Residue swaps in an antibody Fv designed against SoxR

The target was the HTH merR-type domain of SoxR, the redox-sensitive transcriptional activator of Escherichia coli.

Target sequence: LLTPGEVAKRSGVAVSALHFYESKGLITSIRNSGNQRRYKRDVLRYVAIIKIAQRIGIPLATIGEAFGV

Starting Fv, numbered sequentially along each chain: VH: EVQLLESGGGLVQPGGSLRLSCAASGFTVSKKNMSWVRQAPGKGLEWVSSIYVLFNEIYYADSVKGRFTISRDNSKNTLYLQMNSLRAEDTAVYYCARLPGYHNAAQAKLTVWGQGTTVTVSS VL: QAVLTQPASLSASPGASASLTCTLRSGINVDYEHIYWYQQKPGSPPQYLLRYQSDSSKQQGSGVPSRFSGSKDASANAGILLISGLQSEDEADYYCMIHLGGGIVFGGGTKLTVL

The predicted pose of the binder on its target:
Amino acid sequence: LLTPGEVAKRSGVAVSALHFYESKGLITSIRNSGNQRRYKRDVLRYVAIIKIAQRIGIPLATIGEAFGV
Amino acid sequence: EVQLLESGGGLVQPGGSLRLSCAASGFTVSKKNMSWVRQAPGKGLEWVSSIYVLFNEIYYADSVKGRFTISRDNSKNTLYLQMNSLRAEDTAVYYCARLPGYHNAAQAKLTVWGQGTTVTVSS
Amino acid sequence: QAVLTQPASLSASPGASASLTCTLRSGINVDYEHIYWYQQKPGSPPQYLLRYQSDSSKQQGSGVPSRFSGSKDASANAGILLISGLQSEDEADYYCMIHLGGGIVFGGGTKLTVL
């Protein structure tokens, strides 16, 4: 499992962006016994896709449709 | 208001084929992750196949790989399951469902099941 | 070995509690999984009840009474559906579900009888 800091560092996004993506249903976290977010490694693929789509100007609602949200 | 309605079930001989349809209303089927789940008489639920919006990824249960094909027709807002080389053990009620994707557990509250269509494979 | 194992049947009295288990195969850690629970009554499709990963990550289905709740027993590697204040309409089949390798796995189901 990865911490939010580890995902943010490897993906080049802020931790607040990860929380925001989760609130929009684009990614899922796991909570440990201390109520801290953790992520399975496959989240890196989804965050990379979201980051690229946003960089080229695709609206978040359109990104959500591509994820089946 | 959100509904799924399966059709196309029936009696077929072993080795035969059927195509099941699942007509959706209240949402666009091509914009949601969709699944087929079956239930043999007196038995539990068995996942059959899923189609994901992202990259149109498709997954099958091992028991049906190479025999069944999931697809959808956006112009008709309909999900399909093409079933070939049918066997007696494929006898079941087939449900289409909008189930949560593996990357987003929060979508579980959006789950929708159809009423099912019955497939009987018998000599 | 089955991926998810549920007892075939369970009986409990009206007003009591029932604890339905869903045991994951060795090699799948229950602490890392979101466990989905479905109820099915005879002649009807399944209905979503709830999802449980932890007390901080869970979701009740729409209209599902609060007497239905999820938990886990990590020592048994099992998800748990707790139904308190049992009513006659709770008599049904109950299935757990997880995601595995891009697909979905259901448990074999538990028939709950309310006597």

All structures and binding outcomes described here were computed, and none was measured.

Round 1 put tyrosine in place of heavy Val53, asparagine in place of heavy His103 and proline in place of heavy Ala105. The valine had rested on target Ala66 and Gly68, the histidine on target Tyr46 and Phe67, and the histidine and alanine backbones had hydrogen-bonded to target Thr28. Here the swaps sharply lowered predicted binding. No reliable pose emerged, though proline, lacking an amide hydrogen, may have disrupted the bonding to Thr28.

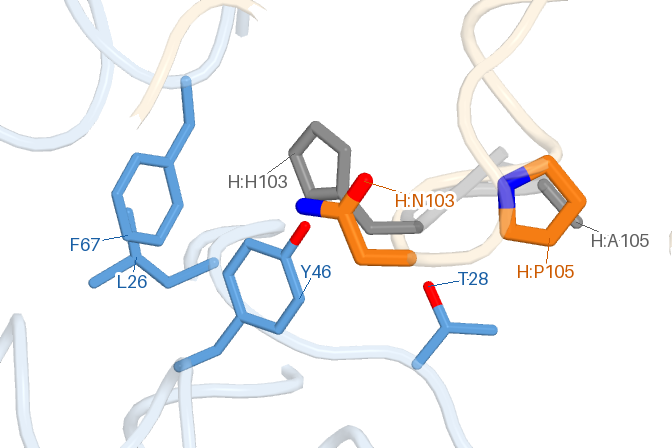
Asparagine in place of heavy His103 and proline in place of heavy Ala105 (old side chains gray, new orange), with target Thr28, Tyr46 and Phe67 (blue). Throughout, dashed lines are the polar contacts of just the one model drawn; the text follows the consensus of the predictions, so the two can differ.

Round 2 put phenylalanine in place of heavy His103, tyrosine in place of light Glu33 and tryptophan in place of light Gln53. The glutamate had formed a salt bridge with target Lys40, and the glutamine had contacted target Ile30 and Arg31. The change seemed to hurt modelled binding badly. The Fv could not be placed with confidence, so the lost charge pair and added bulk remained only possible causes.

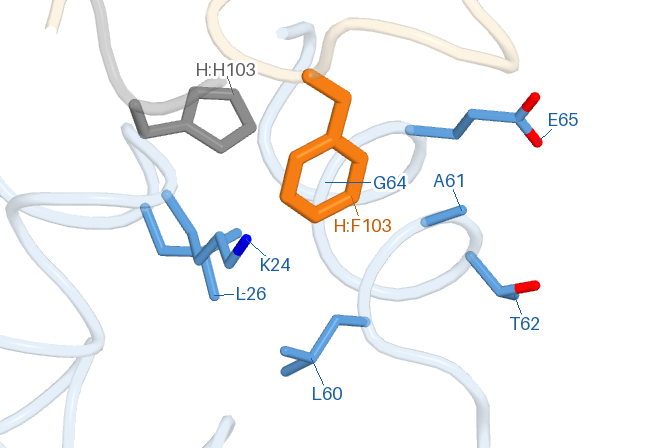
Phenylalanine in place of heavy His103, with the old binder overlaid on the new pose, beside target Lys24, Leu26 and Glu65.

Round 3 put tryptophan in place of heavy Asn33, heavy His103 and light Gln53. The asparagine had only grazed target Phe67 and Gly68. For this variant, predicted binding deteriorated greatly. Again no dependable complex was obtained, perhaps because the indole rings were too large to fit.

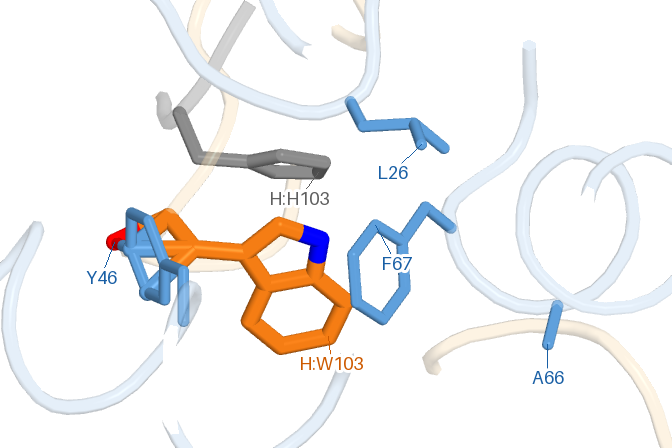
Tryptophan in place of heavy His103, with target Leu26, Tyr46 and Phe67.

Round 4 put arginine in place of heavy Val53, glutamate in place of heavy Tyr102 and aspartate in place of light Tyr32. The tyrosines had touched target Tyr46 and Leu1, respectively. Here the swaps kept predicted binding about steady and were not retained. The arginine bonded to the target Glu65 backbone, while the glutamate and the aspartate backbone engaged target Lys40. Repulsion between the glutamate and target Asp42, and the loosened hold of heavy His103 on target Thr28 and Phe67, may have cancelled these gains.

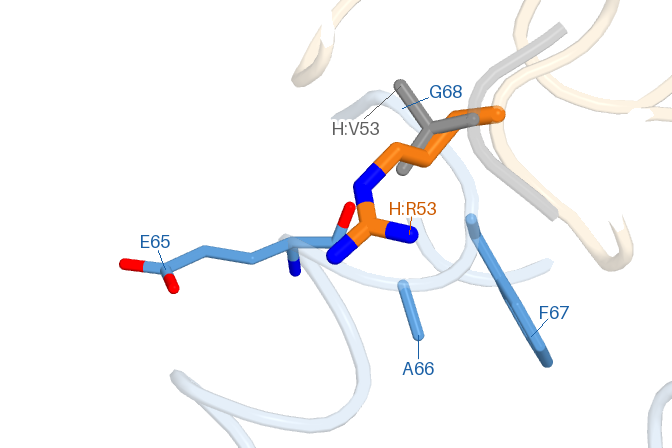
Arginine in place of heavy Val53, with target Glu65 through Gly68.

Round 5 paired aspartate in place of light Tyr32 with glycine in place of heavy Phe55, which had lain against target Arg45 and Ile49. The change seemed to do little to computed binding and was set aside. The aspartate still touched target Leu1 and the glycine made no lasting contact, suggesting that the phenyl ring was dispensable or its loss was offset.

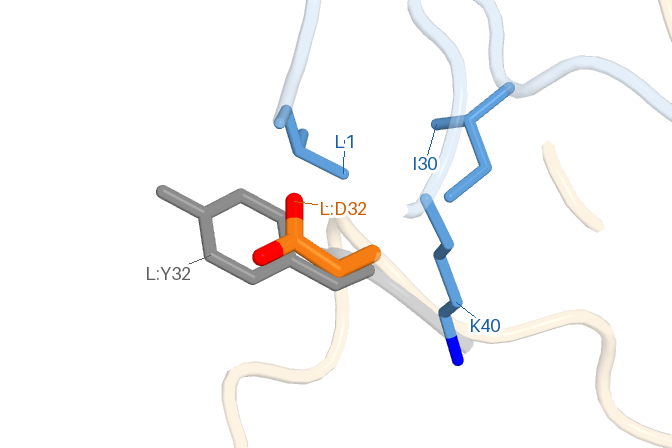
Aspartate in place of light Tyr32, with target Leu1, Ile30 and Lys40.

Round 6 put glutamine in place of light Ser54 and tryptophan in place of light Ser57. The former serine had brushed target Arg31, and the latter had rested against it. For this variant, binding was predicted to deteriorate. Both new residues met Arg31 and bonded to nearby target backbone, but light Ser56 lost Arg31, heavy Asn104 lost its bond to target Thr28, and heavy Lys32 its bond to target Val69. The larger side chains may have shifted the Fv.

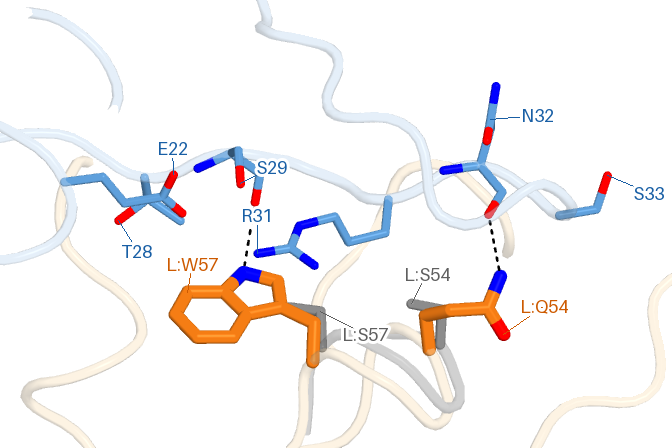
Tryptophan in place of light Ser57 and glutamine in place of light Ser54, with target Ser29, Arg31 and Asn32.

Round 7 put phenylalanine in place of light Asp31, which had scarcely reached target Ile30, and glutamine in place of light Tyr32, the partner of target Leu1. Here the swaps slightly raised predicted binding, and the variant replaced the starting design as the parent sequence. The phenylalanine stayed peripheral, while the glutamine kept Leu1 and added a backbone hydrogen bond to target Lys40. That bond may have contributed, although neither swap was tested alone.

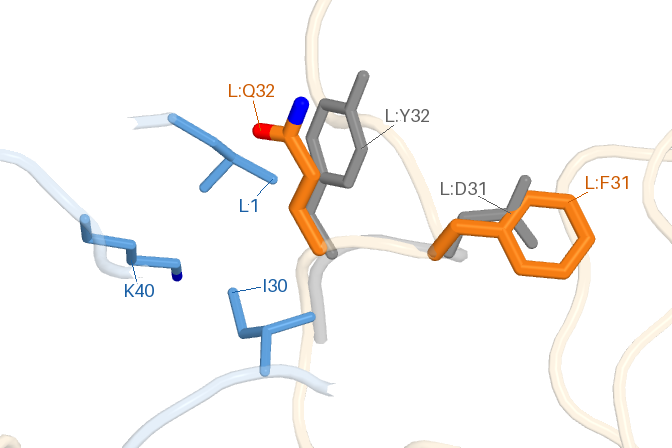
Glutamine in place of light Tyr32 and phenylalanine in place of light Asp31, with target Leu1, Ile30 and Lys40.

Round 8 put serine in place of light Gln32, which had touched target Leu1 and Lys40, and glutamate in place of light Ser54, near target Arg31. The change seemed to hurt predicted binding. The glutamate formed a salt bridge with Arg31, but light Ser56 lost its packing there and its bond to target Asn35. The new serine kept the Lys40 bond but was probably too short to cover Leu1.

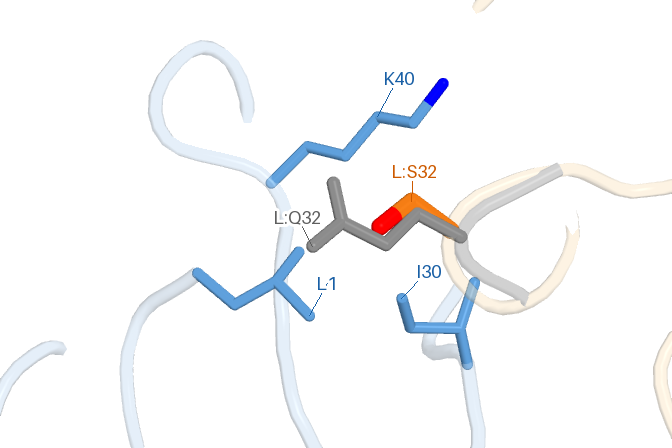
Serine in place of light Gln32, with target Leu1, Ile30 and Lys40.

Round 9 put tyrosine in place of heavy Val53, beside target Ala66 and Gly68, and aspartate in place of light Gln32. For this variant, modelled binding deteriorated. The tyrosine bonded along the target backbone from Ala66 to Gly68, yet heavy Leu54 lost its bond to Ala66, heavy His103 lost bonds to target Thr28 and Phe67, and the aspartate lacked the bond to target Lys40. The ring may have made its contacts by displacing its neighbours.

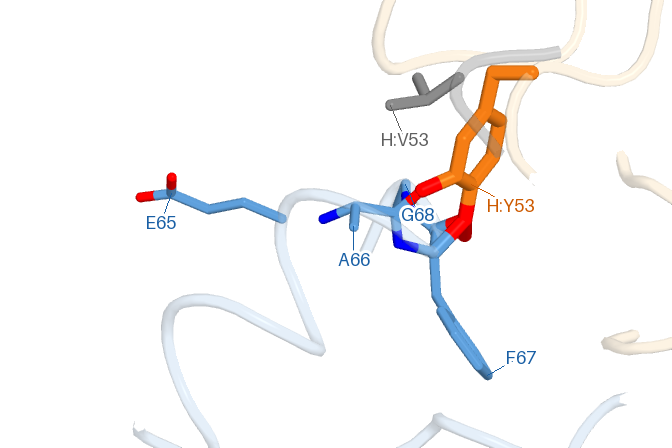
Tyrosine in place of heavy Val53, with target Glu65 through Gly68.

Round 10 put proline in place of heavy Tyr102, asparagine in place of heavy His103 and asparagine in place of light Ser57. On the target, the tyrosine had engaged Tyr46, the histidine had held Thr28, Tyr46 and Phe67, and the serine had skimmed Ser29 and Arg31. The change seemed to help predicted binding slightly, and all three swaps entered the parent sequence. Heavy Asn103 bonded to target Leu26 and Thr28 and nestled against Ile27 and Tyr46, while light Asn57 bonded to the target Ser29 backbone. The proline made no stable contact but may have stiffened the loop. In hindsight, Asn103 alone was unlikely to explain round 1.

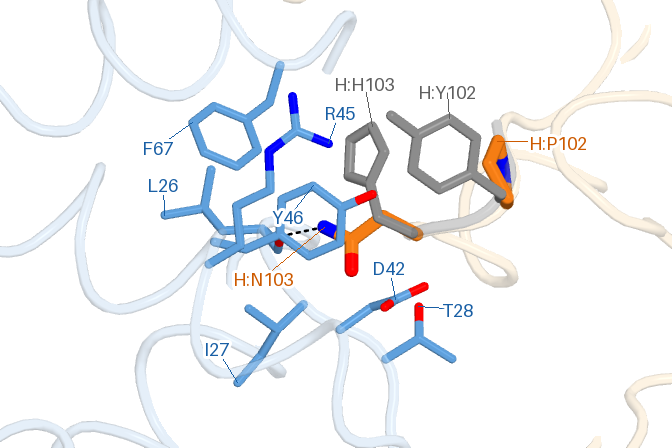
Asparagine in place of heavy His103 and proline in place of heavy Tyr102, with target Leu26, Ile27, Thr28 and Tyr46.

Round 11 put tyrosine in place of heavy Lys31, the salt-bridge partner of target Glu65, and valine in place of light Gln32, which now touched target Leu1, Ile30 and Lys40. Here the swaps lowered expected binding. The tyrosine still leaned on Glu65 but could not pair with its charge, and the valine kept only Ile30. Either loss could have been responsible.

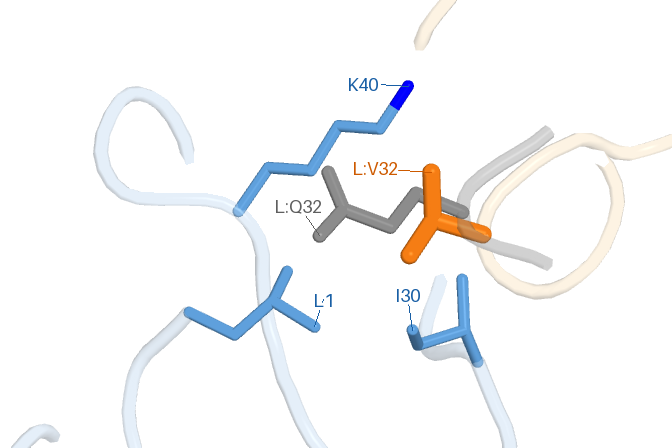
Valine in place of light Gln32, with target Leu1, Ile30 and Lys40.

Round 12 restored histidine in place of heavy Asn103, which had lain along target Leu26 to Thr28, and tyrosine in place of light Gln32. For this variant, computed binding deteriorated. The histidine kept target Thr28 and Tyr46 but lost Leu26 and Ile27, and the tyrosine lacked the bond to target Lys40. These losses apparently outweighed new contacts made by heavy Gln107 and light Phe31.

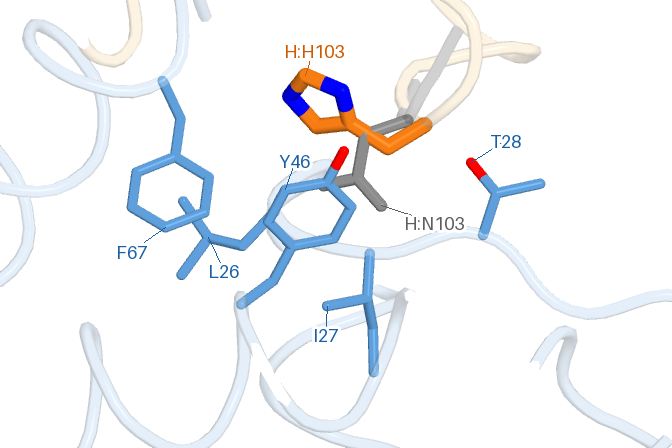
Histidine in place of heavy Asn103, with target Leu26, Ile27, Thr28 and Tyr46.

Round 13 put tyrosine in place of both heavy Asn103 and light Gln32, the same two contact residues. Here the swaps lowered predicted binding. Heavy Tyr103 engaged target Thr28, Tyr46 and Phe67, much as the original histidine had. The contacts with target Leu26, Ile27 and Lys40 were again lost at these positions, suggesting the same explanation.

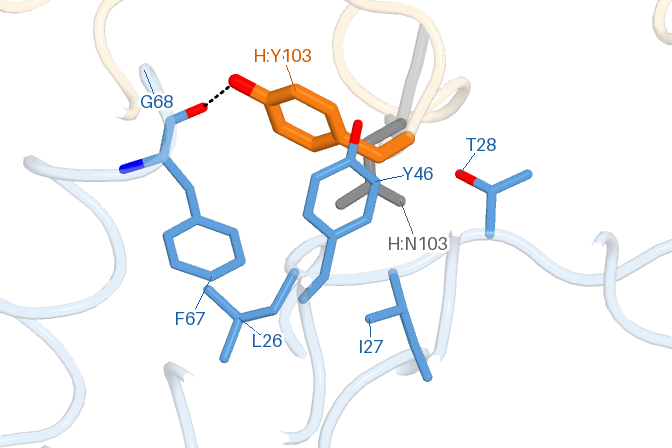
Tyrosine in place of heavy Asn103, with target Thr28, Tyr46 and Phe67.

Round 14 put valine in place of heavy Gln107 and glutamine in place of light Ser54, which had touched target Val69 and Arg31, respectively. The change seemed to do almost nothing to predicted binding, and the parent sequence stood. Both contacts survived. A new bond from light Gln54 to the target Asn32 backbone was perhaps offset by light Ser56 leaving Arg31 and light Gln32 losing its bond to target Lys40.

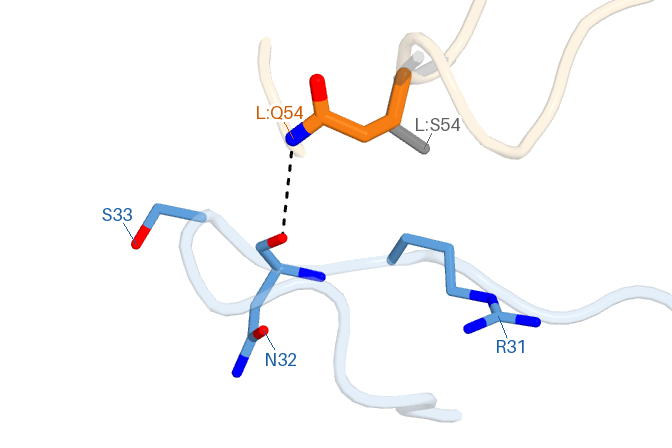
Glutamine in place of light Ser54, with target Arg31, Asn32 and Ser33.

Round 15 put arginine in place of heavy Val53, next to target Ala66 and Gly68, and tyrosine in place of heavy Asn103, next to target Leu26 to Thr28. For this variant, binding was predicted to deteriorate severely. The arginine sat as in round 4, but the tyrosine left Thr28 for target Asp42 and Val43, and heavy Lys31 no longer packed against target Glu65. Two large residues together may have dislodged the third heavy-chain loop.

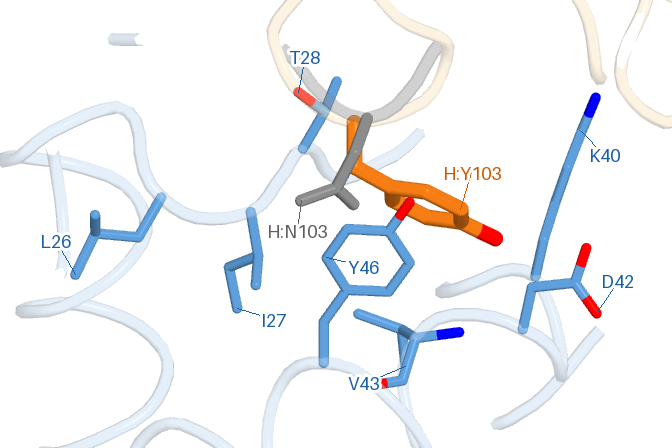
Tyrosine in place of heavy Asn103, with target Thr28, Asp42, Val43 and Tyr46.

Round 16 put aspartate in place of light Gln32, which had contacted target Leu1, Ile30 and Lys40, and serine in place of light Gly102, which had no persistent partner on the target. Here the swaps raised predicted binding, and both were kept. Contacts at these positions were unchanged and did not explain the gain. A negative charge near Lys40 or a firmer loop may have helped, but aspartate had brought no net gain in rounds 4, 5 and 9.

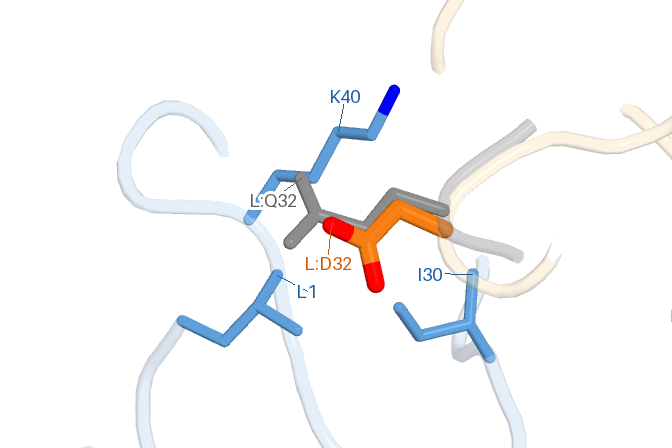
Aspartate in place of light Gln32, with target Leu1, Ile30 and Lys40.

The round 16 variant was the best overall, carrying heavy Pro102 and Asn103 and light Phe31, Asp32, Asn57 and Ser102. It was predicted to bind far better than the starting design, with moderate confidence in the modelled interface.

Final sequence: VH: EVQLLESGGGLVQPGGSLRLSCAASGFTVSKKNMSWVRQAPGKGLEWVSSIYVLFNEIYYADSVKGRFTISRDNSKNTLYLQMNSLRAEDTAVYYCARLPGPNNAAQAKLTVWGQGTTVTVSS VL: QAVLTQPASLSASPGASASLTCTLRSGINVFDEHIYWYQQKPGSPPQYLLRYQSDSNKQQGSGVPSRFSGSKDASANAGILLISGLQSEDEADYYCMIHLGSGIVFGGGTKLTVL

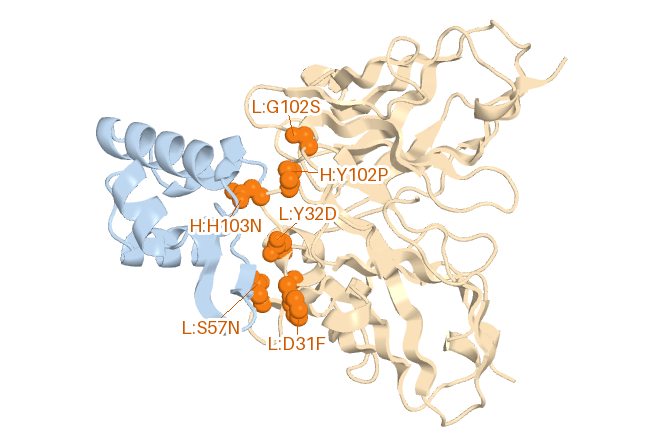
The final complex, with the target pale blue, the binder pale orange and side chains that differ from the start as orange spheres.

Taken together, the predictions favored compact polar residues that hydrogen-bonded along target Leu26 to Arg31, although no swap was tested alone. At the centre, they favored asparagine at heavy 103, against target Ile27 and Tyr46, with the heavy Ala105 backbone bonded to Thr28. Light His34, Gln53 and Asn57 continued the bonding along the target backbone. At light 32, the preferred designs had aspartate or glutamine touching target Leu1 while the main chain bonded to Lys40.

Every parent sequence also kept hydrophobic heavy Val53 and Leu54 by target Ala66 to Gly68, and the charged residues heavy Lys31, heavy Glu57 and light Glu33, which paired with target Glu65, Arg45 and Lys40, respectively. The predictions disfavored combinations containing aromatic rings at heavy 53, heavy 103, light 53 or light 57, proline at heavy 105, or an uncharged residue in place of heavy Lys31 or light Glu33. Larger side chains that gained contacts while existing hydrogen bonds were lost brought no predicted benefit.